# An antibody Fv against a bacterial DUF4926 protein

The target was a bacterial DUF4926 domain-containing protein, possibly just one domain of it. Its site was a surface of β-strands and adjoining loops, where hydrophobic side chains lay among acidic and polar ones. All structures and binding outcomes here were computed, and none was checked by experiment.

Target: MNFKELETVVLNRDLPEHRLRQGDLGAVVHVYEPDGLEVEFVSASGKTEALVTLKSSDVRAVADGDLVAVRRLDRSA

Starting Fv: VH: EVQLVESGGGLVQPGGSLRLSCAASGFTFDDYIMHWVRQAPGKGLEWVASIFADNGRTSYADSVKGRFTISADTSKNTAYLQMNSLRAEDTAVYYCARFYQYTARVKTKTAYWGQGTLVTVSS VL: DIQMTQSPSSLSASVGDRVTITCRASQSDVFDFAWYQQKPGKAPKLLIYSATSLQSGVPSRFSGSRSGTDFTLTISSLQPEDFATYYCQQRDGTTYVYTFGQGTKVEIK

Residues are numbered sequentially along each chain, without an antibody numbering scheme. Each mutant was built on and compared with the reference, the best design up to that point.

## The heavy-chain loops and their light-chain neighbors

Heavy D54S + A104R was predicted to strengthen binding and became the reference. In CDR-H3, Ala104 had offered only a backbone hydrogen bond to target Glu40. Arginine kept it, added a salt bridge to Glu40 and packed against target Ala27, Val29 and Val42, plausibly suiting a hydrophobic patch with an acid beside it. In CDR-H2, Ser54 preserved the aspartate's bond to the target Thr48 backbone.

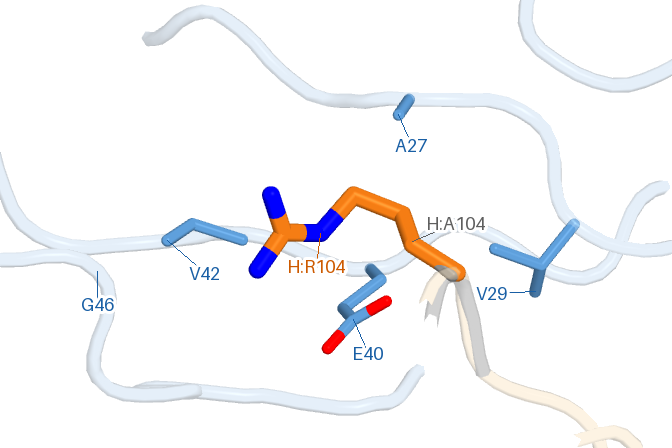
Heavy A104R near target Ala27, Val29, Glu40 and Val42, with the old side chain gray, the new one orange and target residues blue. Throughout, dashed lines are the polar contacts of just the one model drawn; a bond that most other predictions lack is treated as absent in the text.

Heavy Y102F with light D32N + T94I was favored by the calculation and carried forward. Phe102 stayed on target Val29 and His30 but left Glu38. Asn32 kept the aspartate's contacts with target Tyr32 while removing a negative charge near an acidic surface. Ile94, in CDR-L3, traded a bond to the target Thr53 backbone for packing on Glu17 and a backbone bond to His18. Any of these could have contributed.

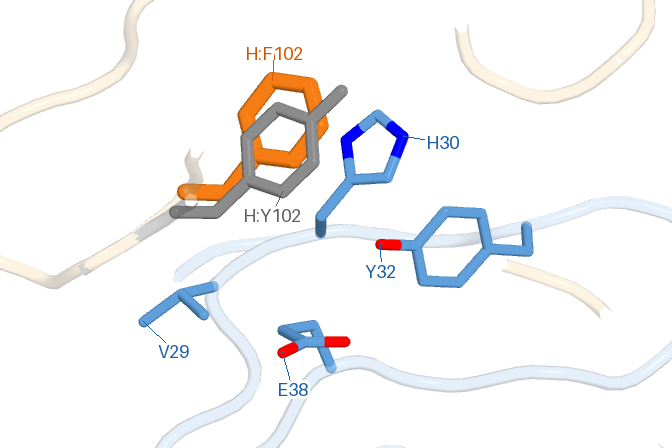
Heavy Y102F beside target Val29, His30, Tyr32 and Glu38.

Heavy F52Y + R57Y left predicted binding about the same and was not kept. Tyr52 added target Leu51 to its contact with Thr48, while Tyr57 packed on target His18, to which arginine had hydrogen-bonded.

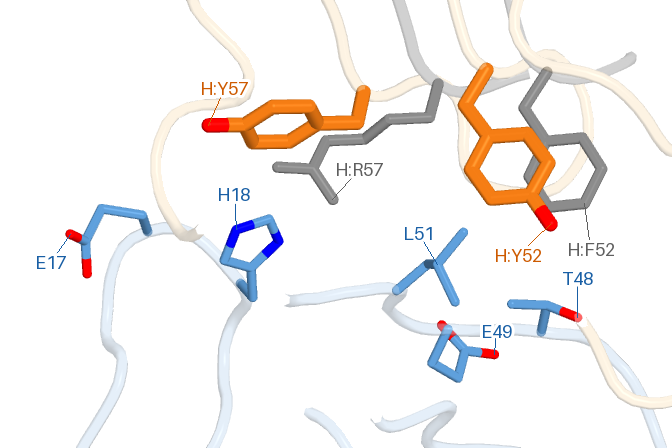
Heavy F52Y + R57Y with target Glu17, His18, Thr48 and Leu51.

Heavy R57Y with light Q55A + Y98A was predicted to strengthen binding and gave the next reference. This time the tyrosine covered both target Glu17 and His18, and the retained heavy Phe52 gained target Ala50 and Leu51. Neither light position touched the target steadily, before or after. The ring was the visible change, but the alanines may have acted indirectly.

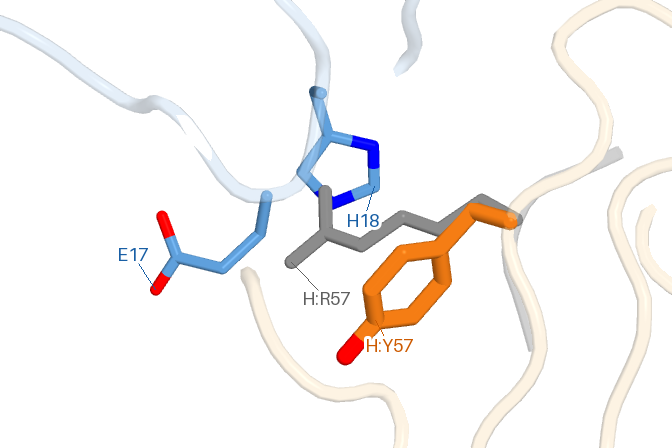
Heavy R57Y against target Glu17 and His18, with the old binder laid onto the new pose.

## Across the strands

Heavy F52R + S54K + R104N was strongly disfavored by the calculation. Arg52 bonded to the target Thr48 backbone but lost the ring's packing on Ala50 and Leu51. Lys54 gave up serine's hydrogen bonds to target Lys47 and Thr48. Asn104 still bonded to target Glu40, but without the salt bridge or the reach to Ala27 and Val42. Lost hydrophobic cover probably contributed.

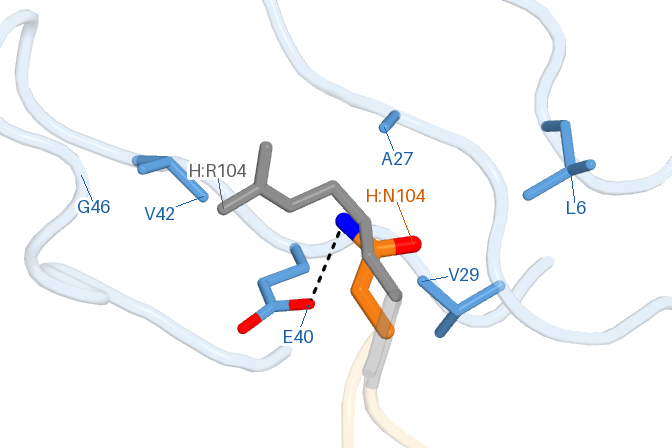
Heavy R104N among target Ala27, Val29, Glu40 and Val42.

Heavy Y57F with light F31W + N32R made little predicted difference, so the reference stood. Phe57 packed as tyrosine had. In CDR-L1, Trp31 covered much of the phenylalanine's patch and hydrogen-bonded to target Asp35, while Arg32 exchanged its hold on target Tyr32 for a salt bridge to Glu38 and a bond to the Leu51 backbone. The new polar contacts brought no net gain.

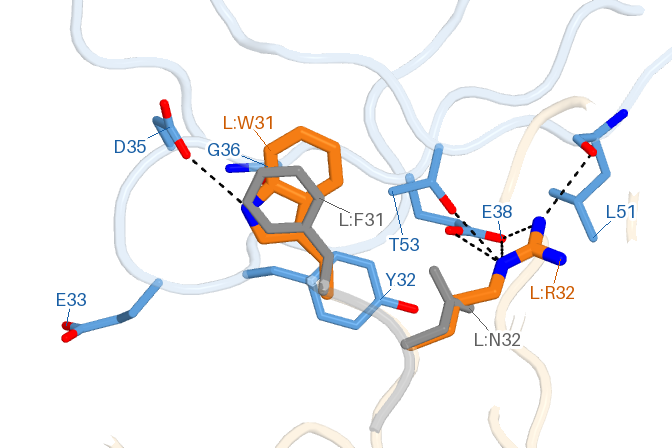
Light F31W + N32R with target Tyr32, Asp35, Glu38, Leu51 and Thr53.

Heavy N55G + Y57F + F102L was predicted to weaken binding. Gly55 lost asparagine's bonds to target His18 and the Glu49 backbone, making a backbone bond to Arg19 instead. Leu102 held target His30 but not Val29. Since Phe57 preserved its packing, the other edits were the likelier causes.

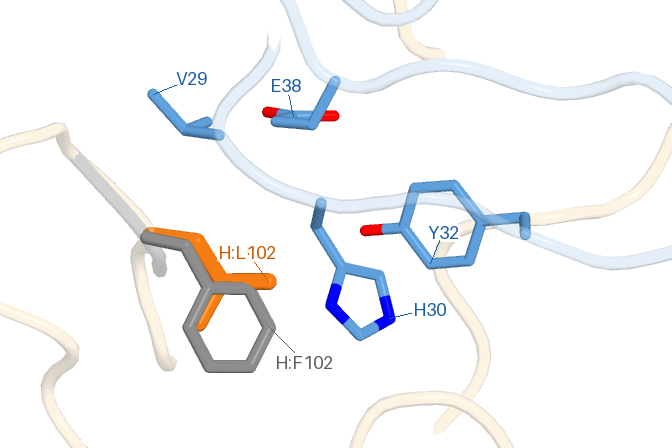
Heavy F102L near target Val29 and His30.

With heavy S54N + F102P, predicted binding held level and the reference stayed. Asn54 retained serine's bonds to target Lys47 and Thr48. Pro102 packed on target Val29 and His30, like phenylalanine, and also on Glu38, suggesting that this spot did not require an aromatic ring.

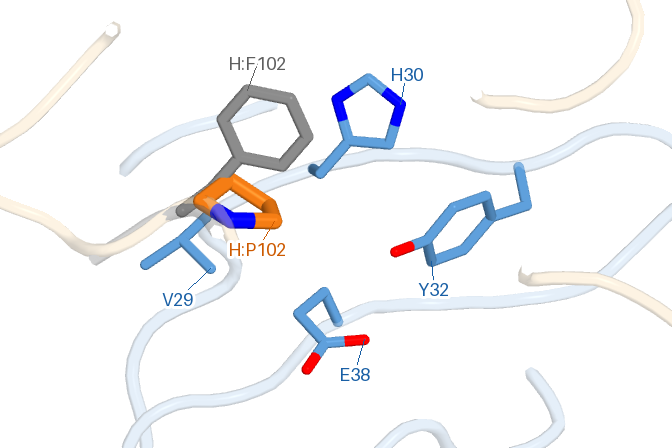
Heavy F102P beside target Val29, His30 and Glu38.

## CDR-L3 and the surrounding loops

The calculation strongly disfavored heavy Y57W with light N32T + G93R. Trp57 kept the tyrosine's packing, but Thr32 lost hydrogen bonds to target Tyr32 and Thr53. Arg93 retained glycine's backbone-to-backbone bond with target Thr53 and formed a salt bridge to Asp58, yet brought its charge close to target Arg13 and Lys55, where repulsion was plausible.

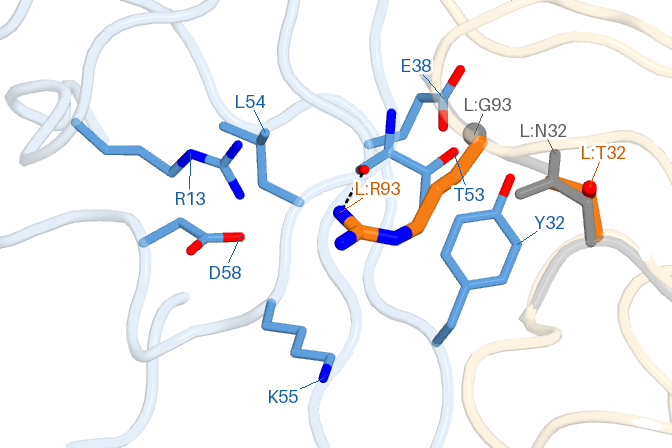
Light G93R + N32T with target Arg13, Tyr32, Thr53, Lys55 and Asp58.

Heavy F52Y + Y57R with light G93D was predicted to weaken binding greatly. Tyr52 lost target Ala50, whereas Arg57 still lay on target Glu17 and His18. Asp93 replaced the backbone pairing with a side-chain bond to target Thr53 and placed a negative charge near Glu38. Both charges tried at light 93 had thus met a like charge.

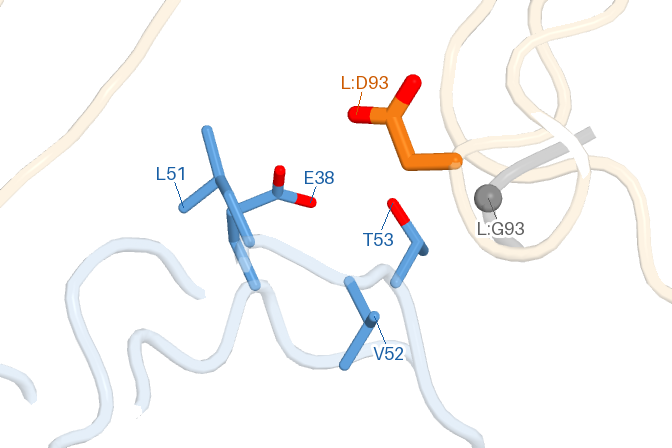
Light G93D near target Glu38, Val52 and Thr53.

A large predicted loss of binding followed heavy Y57E + F102L with light I94L. Glu57 hydrogen-bonded to target His18 but no longer packed on Glu17, a fellow acid. Leu102 again missed target Val29. Leu94 kept target Leu15 but exchanged Glu17 and Leu54 for Val52, so both chains had let go of Glu17.

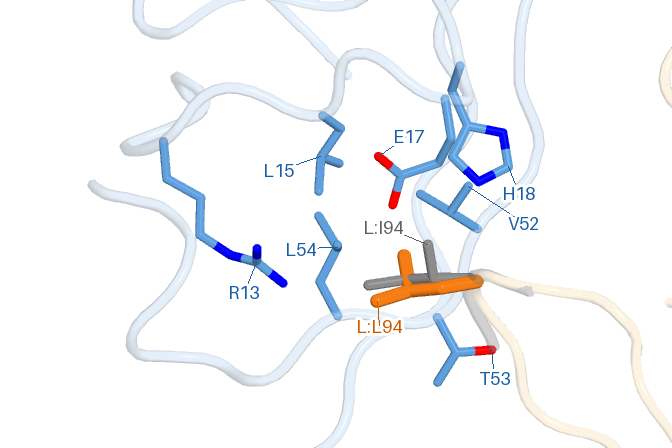
Light I94L among target Leu15, Glu17, His18, Val52 and Leu54.

Heavy S54I + F102Y with light F31A was disfavored. Light Phe31 had spread across target Tyr32, Glu33, Asp35, Gly36, Thr53 and Lys55, of which alanine reached only Tyr32. Ile54 lost serine's hydrogen bonds, and Tyr102 shifted from target Val29 toward Tyr32. Each edit gave something up, leaving the cause unresolved.

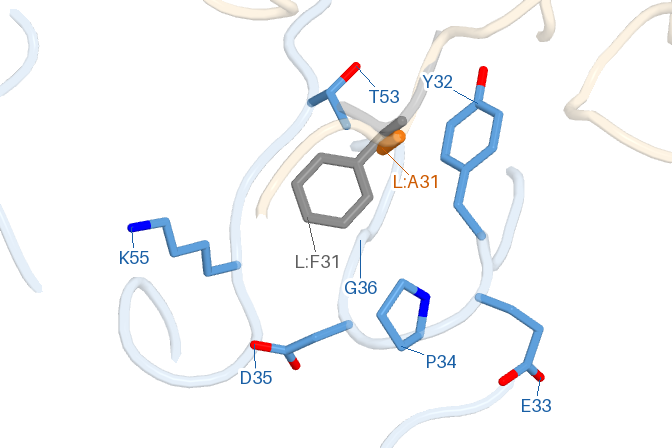
Light F31A facing target Tyr32, Glu33, Asp35, Gly36, Thr53 and Lys55.

Heavy Y100L + T103S with light G93A was predicted to weaken binding sharply. Leu100 lost the ring's contact with target Tyr32, and Ser103 only grazed target Glu40, where threonine had packed. Ala93 kept the backbone bond to target Thr53 and added packing. These modest changes did not readily explain so large a drop.

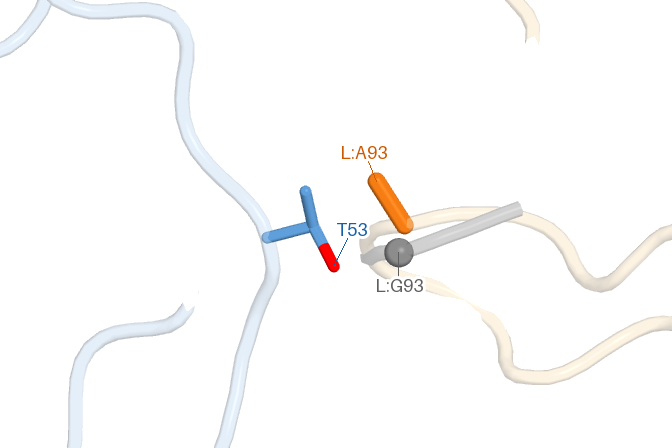
Light G93A next to target Thr53.

Heavy Y57T with light G93S was also strongly disfavored. Thr57 scarcely reached target Glu17 and His18, and Ser93 bonded to target Thr53 without the backbone pairing. Every replacement of light Gly93 had accompanied a large predicted loss, perhaps because the loop needed glycine's conformational freedom, although none was tested alone.

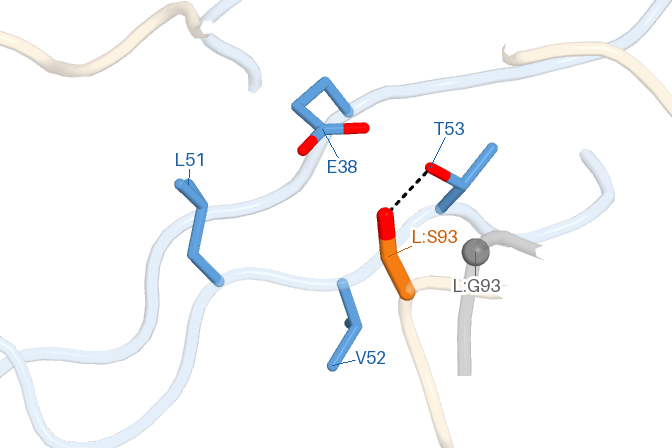
Light G93S near target Val52 and Thr53.

## CDR-H3 and its flanking contacts

Heavy F52Y + A53P + R104L was neither favored nor disfavored, and was not adopted. Tyr52 again lost target Ala50, and position 53 stayed out of steady contact. Leu104 gave up the salt bridge and target Val42, but packed on Ala27, Val29 and Glu40 and kept the backbone bond. Nonpolar bulk apparently could stand in for arginine.

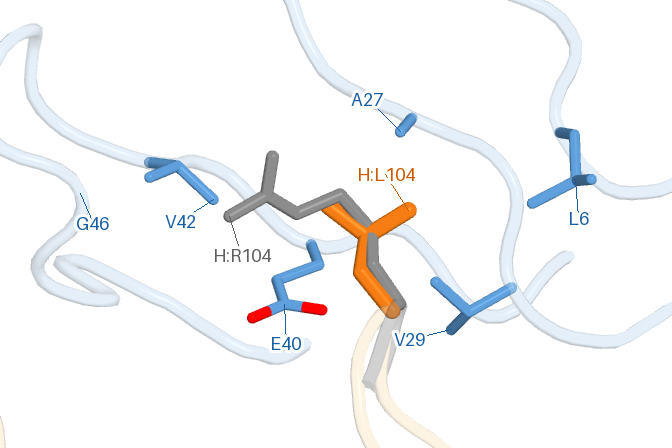
Heavy R104L against target Ala27, Val29, Glu40 and Val42.

Predicted binding weakened with heavy Y57F + T103S and light F31K. Phe57 packed as before, and Ser103 moved from target Glu40 to Leu51. Lys31 lost target Tyr32, Glu33 and Asp35 and formed no salt bridge with those acids. As with alanine, the missing ring was a plausible cost.

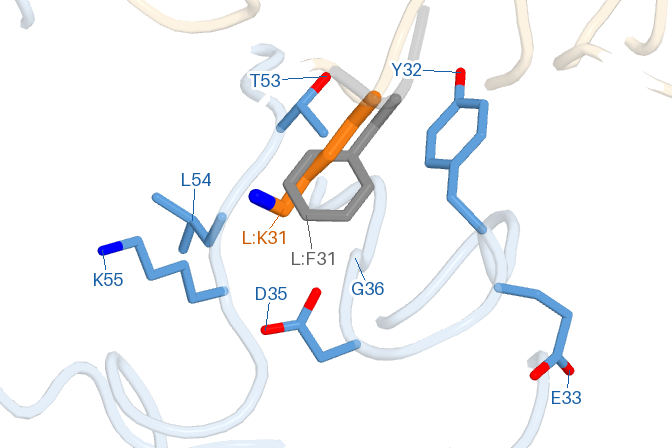
Light F31K near target Tyr32, Glu33, Asp35, Gly36, Thr53 and Lys55.

Heavy R104L + K107Q with light R91F left predicted binding essentially unchanged and was not kept. Leu104 repeated its earlier packing, and Gln107 lost lysine's salt bridge to target Glu5. Light Arg91 had by then only brushed target Glu38, and phenylalanine made no steady contact. The salt bridges to Glu40 and Glu5 seemed dispensable in this combination.

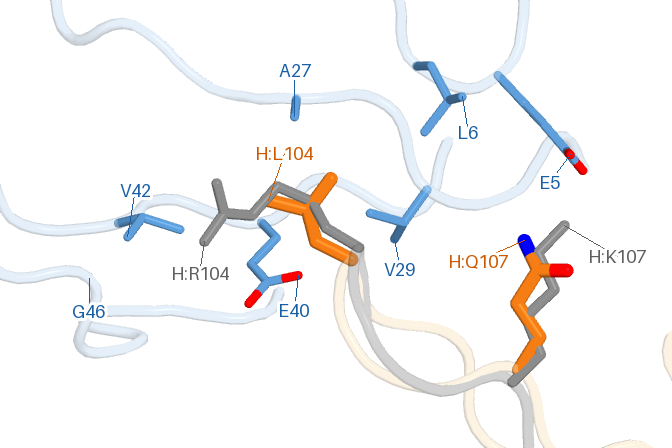
Heavy R104L + K107Q with target Glu5, Ala27, Val29 and Glu40.

## The complete interface

The best design was the fourth mutant, carrying heavy D54S + R57Y + Y102F + A104R and light D32N + Q55A + T94I + Y98A. It was predicted to bind far better than the starting Fv, with a confidently modelled interface.

Final Fv: VH: EVQLVESGGGLVQPGGSLRLSCAASGFTFDDYIMHWVRQAPGKGLEWVASIFASNGYTSYADSVKGRFTISADTSKNTAYLQMNSLRAEDTAVYYCARFYQFTRRVKTKTAYWGQGTLVTVSS VL: DIQMTQSPSSLSASVGDRVTITCRASQSDVFNFAWYQQKPGKAPKLLIYSATSLASGVPSRFSGSRSGTDFTLTISSLQPEDFATYYCQQRDGITYVATFGQGTKVEIK

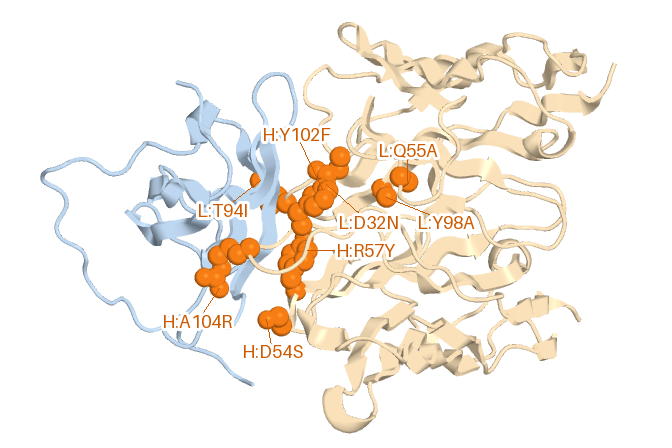
The final complex, with the target pale blue, the binder pale orange and side chains that differ from the start as orange spheres.

Because edits came in groups, the preferences at individual positions remained inferences. The predictions favored broad packing: an aromatic ring at light 31 over the target surface around Tyr32 and Gly36, phenylalanine or proline at heavy 102 on target Val29 and His30, and arginine or leucine at heavy 104 across target Ala27 and Glu40. They also favored heavy Phe52 on target Thr48, Ala50 and Leu51, with heavy Tyr57 and light Ile94 against target Glu17 and His18.

Between those patches, they favored small residues making hydrogen bonds: serine or asparagine at heavy 54 for the target Thr48 backbone, asparagine at light 32 for target Tyr32 and Thr53, and glycine at light 93 paired with the Thr53 backbone. The changes to avoid were any side chain at light 93, loss of the ring at light 31, lysine or isoleucine at heavy 54, and charges placed beside like charges. A new salt bridge was no guarantee of better predicted binding.